# Designing a minibinder against a cupin domain

The target is a cupin domain-containing protein from Pseudomonadota.

Target sequence: MRAEVLLKTSASWDGKAYAAYPKGKPELTLLKITIPPHTNLPWHTHPMPNAAYVLSGSLTVEKKADGLQKPLRTGDTLPEMVGETHRGFTGDEAVELLVFYAGSPGMALSHPAD

Starting binder sequence: QPKKYIMELLALDEGQVKMNVMMVESYKKNNGLKPLTDEERKELTERLREGKKNGELVRVVVQ

Co-folded model of the target and the binder:
């Protein structure tokens, strides 16, 4: 068996430590998301730990509070922020992502923030 | 000339319905397309809610 670590962390990409997994029964969600080129996702938060893997293209993630940005390209991983307002945006390339959410039944995956 | 862009949109909860509508609006703005009217936004929202009920992608032509 061969294994490669793609992501192993206790902190989101901005350096803030994750607090905890949600209490209660787990409900795992894995999404395949395509974001068109020239697109800003809305500002939003997540209520649970989540992580992304870039299948193709590129994406920049931005933290609202201080404008910190992280560019992502094919093969990159992203430990996303929990409870902090952020967004992703694309330039000339669409992006295709896998996003894993470690949630619980009844939890929304995202909350738009405006 | 702007080309048609086809989005296949999934929403698993109400937050994702709202985020998908806002994403369509952002794409249109950034590409110089006419904004959604209030009626178009309402119709898109209802289509996404119906797709949510069935766990189905909603095909949206953006132009």
């Amino acid at each position: 068996m061969r294994a490669e670590v793609l992501l192993k962390t206790s902190a989101s990409w901005d350096g803030k430590a994750y607090a905890a997994y949600p209490k209660g029964k787990p409900e795992l969600t894995l999404l395949k998301i395509t974001i068109p080129p020239h697109t800003n996702l809305p500002w939003h938060t997540h209520p649970m730990p989540n992580a992304a893997y870039v299948l193709s293209g590129s994406l920049t993630v931005e933290k609202k509070a201080d404008g910190l940005q992280k560019p992502l390209r094919t093969g990159d991983t992203l430990p996303e922020m929990v409870g902090e307002t952020h967004r992703g945006f694309t330039g000339d390339e669409a992006v295709e992502l896998l996003v894993f959410y470690a949630g619980s039944p009844g939890m929304a995956l995202s909350h738009p923030a405006d | 000339q702007p080309k048609k862009y086809i989005m296949e949109l999934l929403a698993l909860d109400e937050g994702q319905v709202k985020m998908n509508v806002m994403m369509v609006e952002s794409y249109k703005k950034n590409n110089g397309l006419k904004p959604l009217t209030d009626e178009e936004r309402k119709e898109l929202t209802e289509r996404l809610r119906e797709g949510k009920k069935n766990g189905e992608l909603v095909r949206v032509v953006v132009q």

Every structure and effect on binding here is computed from a model's assessment of the interface, not measured.

## The binder's loop and helix

The first variant changes binder aspartate 13 to glutamate and asparagine 30 to methionine. From what the model says, the pair likely diminishes binding. Originally, Asp13 in the binder's loop hydrogen-bonds to the backbone of target Leu109, and Asn30 in its helix to the backbone of target His38. The variant cannot be placed reliably, so neither change can be singled out.

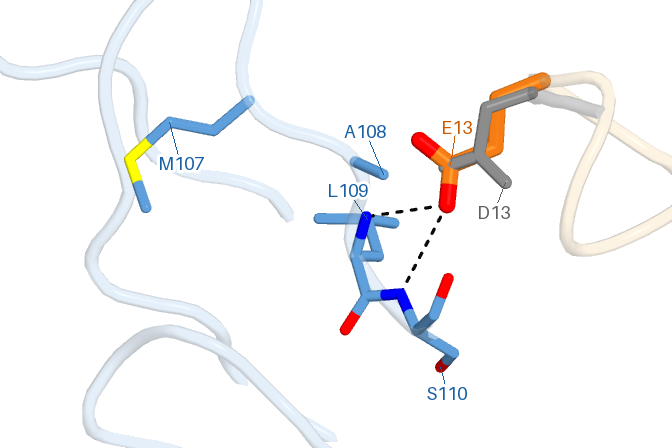
Aspartate 13 to glutamate, with the old side chain gray, the new one orange and target Met107 to Ser110 blue. In every panel, a dashed line is a polar contact in that particular model; the text goes by what most predictions agree on, which may be fewer bonds.

Changing binder asparagine 31 to histidine gives a lower predicted affinity than that of the working design, still the starting sequence. This helix position goes from grazing target Pro37 and His38 to resting against His38. However, binder Tyr5 loses target Pro37 and binder Met7 loses target Pro36, which may outweigh the gain.

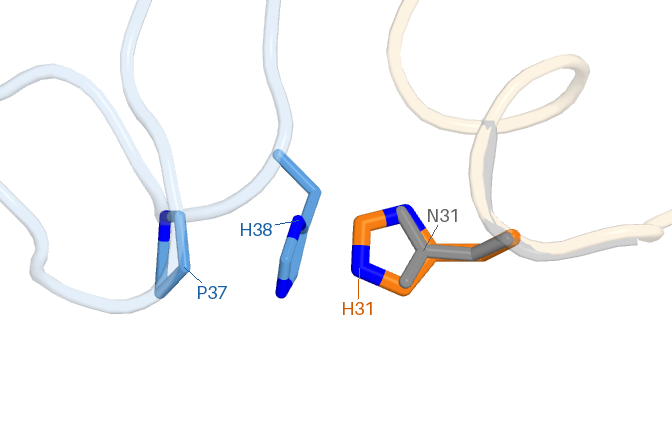
Asparagine 31 to histidine, beside target Pro37 and His38.

With glycine 15 to asparagine and asparagine 31 to histidine together, modelled binding strength seems lower than for the working design. Binder His31 again meets target His38, while binder Asn15 hydrogen-bonds to target His111 and the Ser110 backbone. These added contacts do not explain the decline.

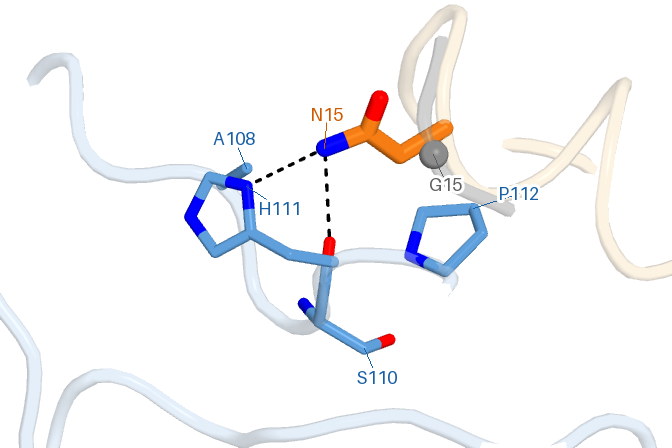
Glycine 15 to asparagine, near target Ser110, His111 and Pro112.

If tyrosine 5 to phenylalanine and methionine 19 to leucine are engineered into the binder, the target is expected to find it a looser partner. Beforehand, Tyr5 on the binder's first strand lies against target Pro36 and Pro37, and Met19 in its helix against target Pro42, His44 and Pro112. Branched leucine may fit less well than flexible methionine, but the variant's position is uncertain and neither change is isolated.

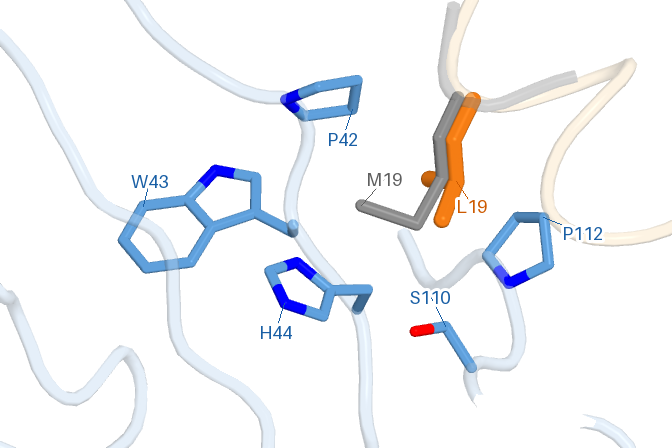
Methionine 19 to leucine, among target Pro42, His44 and Pro112.

With binder leucine 12 to valine and glycine 15 to asparagine, predicted binding improves. Loop residue 12 only brushes target Leu31 and Leu109 in either form. Binder Asn15, unlike glycine, hydrogen-bonds to the target Ser110 backbone and leans on Pro112. That plausibly helps, although binder Asp13 and Lys18 lose their packing against target Ala108 and Pro112, respectively. Both changes enter the working design.

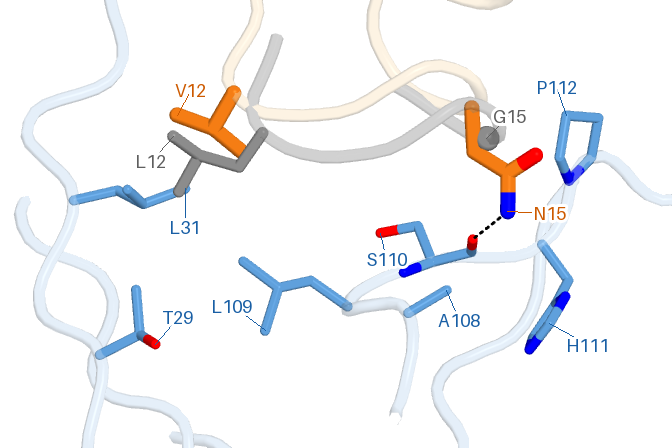
Glycine 15 to asparagine and leucine 12 to valine, with target Leu31, Leu109, Ser110 and Pro112.

## Strand position 5 and loop position 13

Changing binder tyrosine 5 to phenylalanine and aspartate 13 to tryptophan likely diminishes binding greatly, according to the model. In the working design, Tyr5 touches target Pro36, and Asp13 skims target Ala108 and Leu109. No dependable arrangement emerges for the variant, so poor accommodation of the bulky tryptophan is only a possibility.

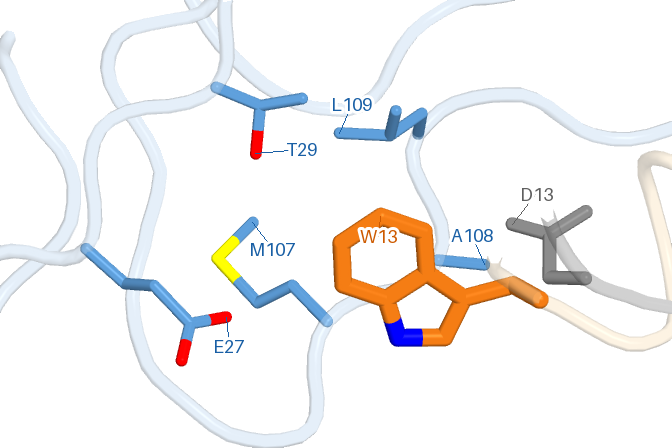
Aspartate 13 to tryptophan, near target Glu27, Thr29 and Met107 to Leu109.

For binder tyrosine 5 to asparagine alone, computed affinity is lower than the working design's. Asn5 makes no lasting contact, and binder Met23 also loses target Pro36, although binder Asp13 regains target Ala108. Aromatic rings often stack well against proline, and a small amide probably cannot supply that surface.

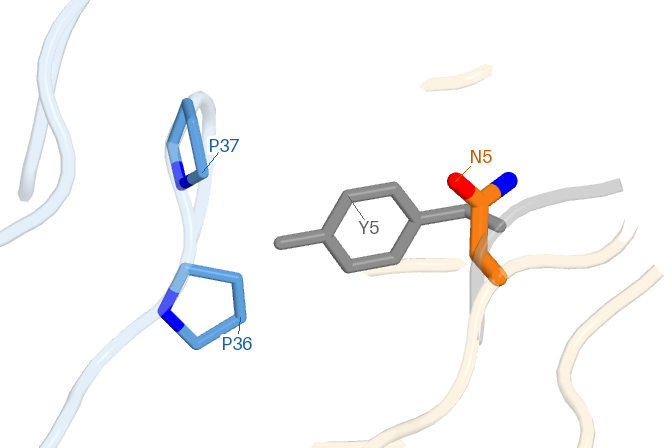
Tyrosine 5 to asparagine, beside target Pro36 and Pro37.

With binder aspartate 13 to asparagine, predicted binding strength seems far lower than for the working design. The model no longer settles on a bound position. Since the side chains are similar in size, the negative charge may matter, though aspartate's faint contacts with target Ala108 and Leu109 do not show why.

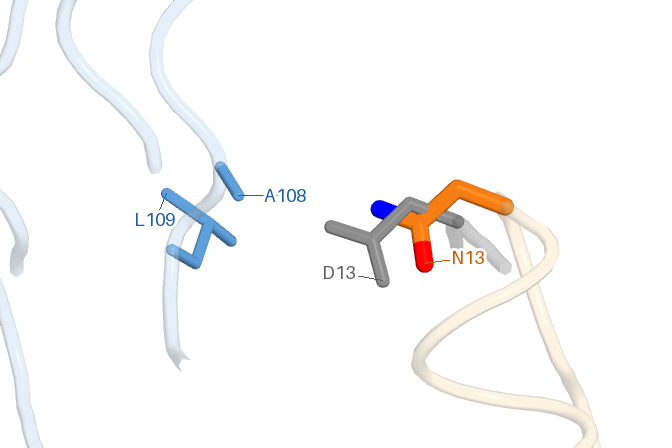
Aspartate 13 to asparagine, beside target Ala108 and Leu109.

If aspartate 13 to glutamate is engineered into the binder, the target is predicted to find it a tighter partner. Glu13 nestles against target Ala108 and Leu109 and hydrogen-bonds to the backbone of Leu109 and Ser110. Its extra methylene probably brings the carboxylate within better reach of this loop. Binder Met22 gains target Pro112 and binder Tyr27 gains target His38, while binder Ser26 and Asn30 lose their hydrogen bonds to the target backbone. Glu13 is carried forward, having fared differently here than alongside Met30 in the starting sequence.

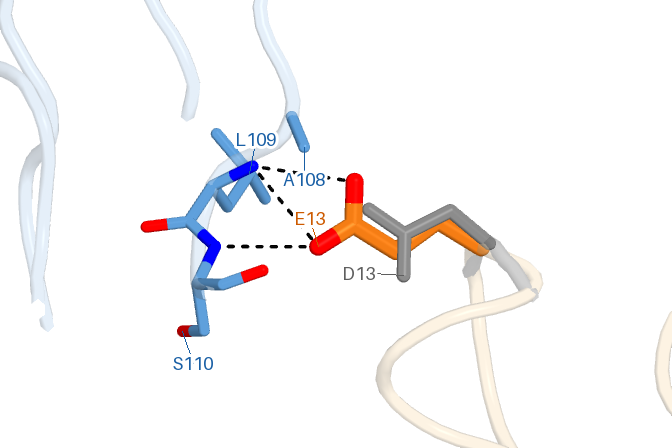
Aspartate 13 to glutamate, with target Ala108, Leu109 and Ser110.

## Along the target loops bearing Ser110 and His38

With binder glutamate 13 to isoleucine and asparagine 15 to arginine, modelled binding weakens sharply. The original residues both hydrogen-bond to the target backbone around Ser110, whereas the variant has no trustworthy placement. Isoleucine's side chain cannot form such bonds and arginine is long and positive, so either could be responsible.

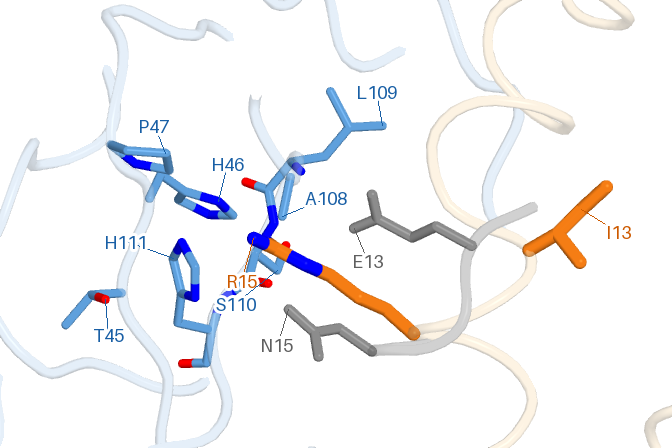
Glutamate 13 to isoleucine and asparagine 15 to arginine, overlaid on the working design's pose near target Thr45 to Pro47 and Ala108 to His111.

From what the model says, binder asparagine 30 to methionine likely has little or no effect on binding. Methionine lies against target Asn40, which asparagine now scarcely reaches, but this contact apparently adds little. The working design keeps Asn30.

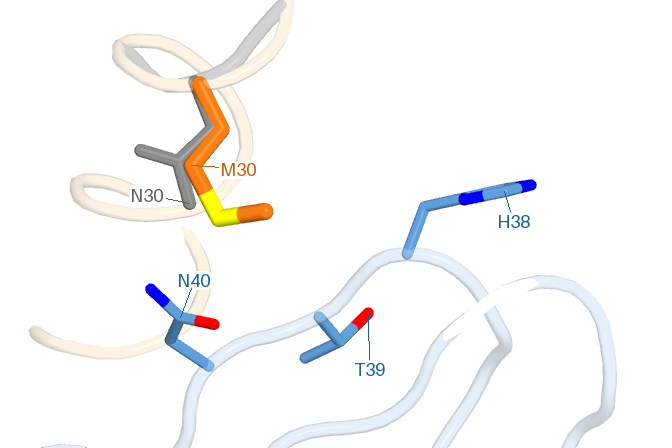
Asparagine 30 to methionine, beside target His38, Thr39 and Asn40.

The next variant changes binder glutamine 1 to aspartate and glutamate 13 to aspartate, and its predicted affinity is lower than the working design's. Position 1 gives up its hydrogen bond and packing with target His38. Position 13 keeps the backbone bond to target Leu109 but loses its packing and the Ser110 bond. Either loss could matter, and a new bond from binder Asn15 to target His111 apparently does not compensate.

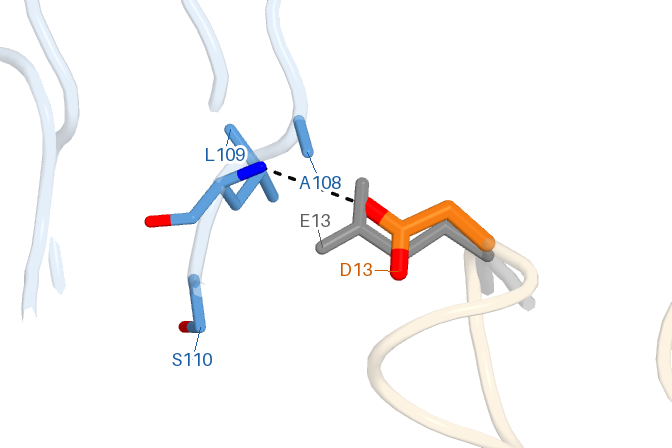
Glutamate 13 to aspartate, with target Ala108, Leu109 and Ser110.

For binder glutamate 13 to aspartate with asparagine 15 to glutamate, computed binding strength seems far lower than for the working design. Asp13 again retains only its bond to target Leu109. Binder Glu15 touches target Ala108, Ser110 and Pro112 but lacks asparagine's backbone bond, and binder Tyr27 loses target His38. An amide can donate a hydrogen bond where a carboxylate cannot, which may explain the steeper fall.

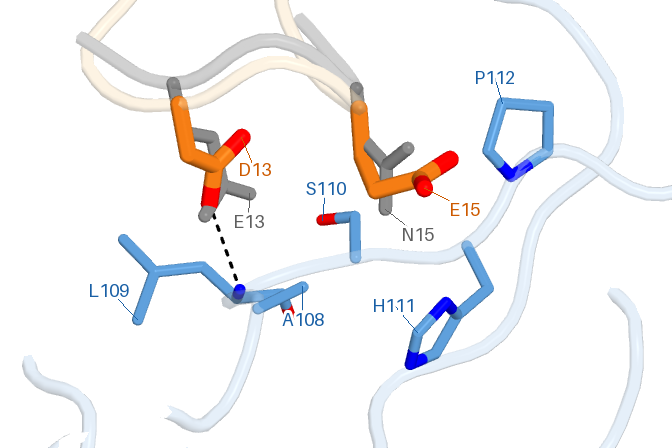
Asparagine 15 to glutamate and glutamate 13 to aspartate, along target Ala108 to Pro112.

If glutamine 16 to methionine and asparagine 31 to histidine are engineered into the binder's helix, the target is expected to find it a tighter partner. Position 16 only grazes target Leu31, before and after. Binder His31 settles against target His38, and binder Asn15 gains a hydrogen bond to target His111. Earlier variants with His31 fared worse, so any benefit from it may depend on Met16 or the other accumulated changes. Both changes join the working design.

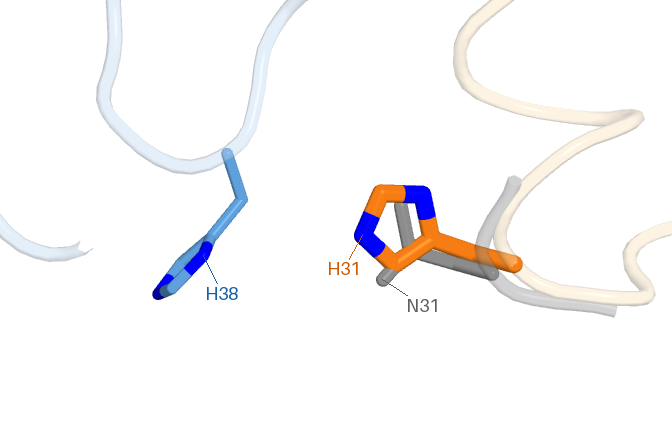
Asparagine 31 to histidine, beside target His38.

With binder glutamate 13 to aspartate and tyrosine 27 to lysine, predicted binding weakens greatly. Asp13 loses glutamate's bonds to the target backbone. Lys27 trades ring packing against target His38 for hydrogen bonds to target Thr39 and the backbone of Pro37 and His38. Meanwhile, binder Tyr5 and Met7 lose target Pro36, and binder Met23 loses target Leu41. The new polar contacts seem a poor exchange for these losses.

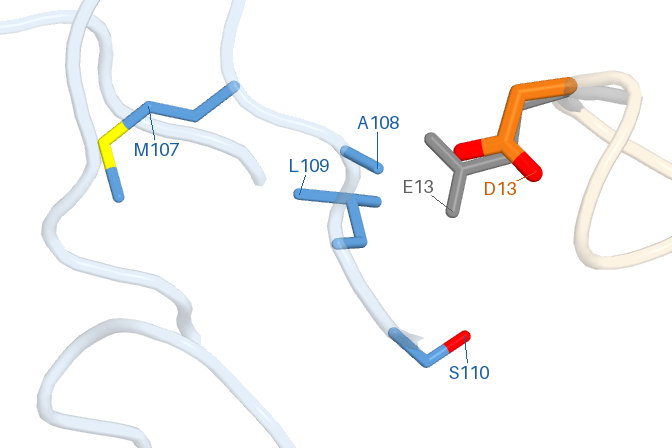
Glutamate 13 to aspartate, near target Met107 to Ser110.

According to the model, binder tyrosine 5 to phenylalanine with glutamate 13 to aspartate likely diminishes binding. Phe5 keeps target Pro36 and adds Pro37, whereas Asp13 makes only glancing contact with target Ala108 and Leu109. The shortened acid is the likelier cause, although phenylalanine is never tested alone.

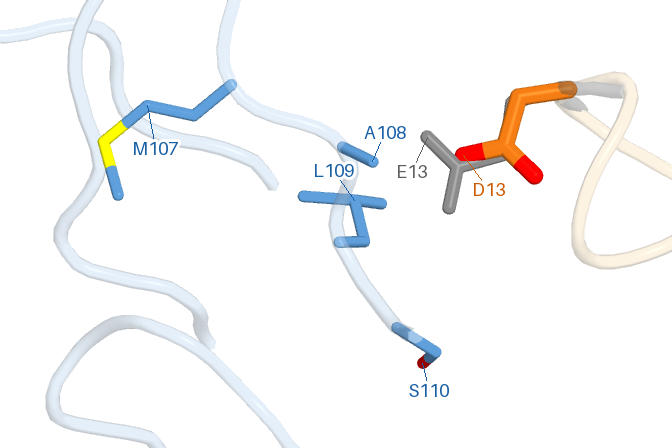
Glutamate 13 to aspartate, alongside target Met107, Ala108, Leu109 and Ser110.

## The interface as a whole

The best design carries leucine 12 to valine, aspartate 13 to glutamate, glycine 15 to asparagine, glutamine 16 to methionine and asparagine 31 to histidine. It is predicted to bind far better than the starting design, with a confidently modelled interface.

Final binder sequence: QPKKYIMELLAVEENMVKMNVMMVESYKKNHGLKPLTDEERKELTERLREGKKNGELVRVVVQ

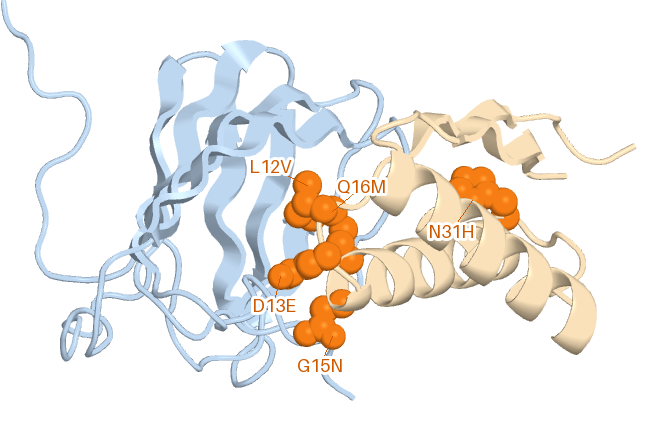
The final complex, with the target pale blue, the binder pale orange and side chains that differ from the start as orange spheres.

The predictions favor a binder that hydrogen-bonds to the target loop from Ala108 to Pro112. Binder position 13 suits glutamate, an acid long enough to reach the backbone of both target Leu109 and Ser110. Position 15 suits asparagine, a neutral amide that engages target Ser110 and His111.

Around these polar contacts, the favored design supplies aromatic and nonpolar surfaces. Binder Tyr5 and Met7 cover target Pro36, binder Val12 meets target Leu31, and binder Tyr27 and His31 rest on target His38. Binder Met19, Met22 and Met23 together span target Thr39, Leu41, Pro42, His44 and Pro112, although none of these methionines is tested alone.

The predictions argue against shortening or neutralizing the acid at binder position 13, and against replacing the ring at 5 with a small amide. Less certainly, because the changes come in pairs, they also disfavor hydrophobic residues at 13, charged residues at 15, leucine at 19 and lysine at 27.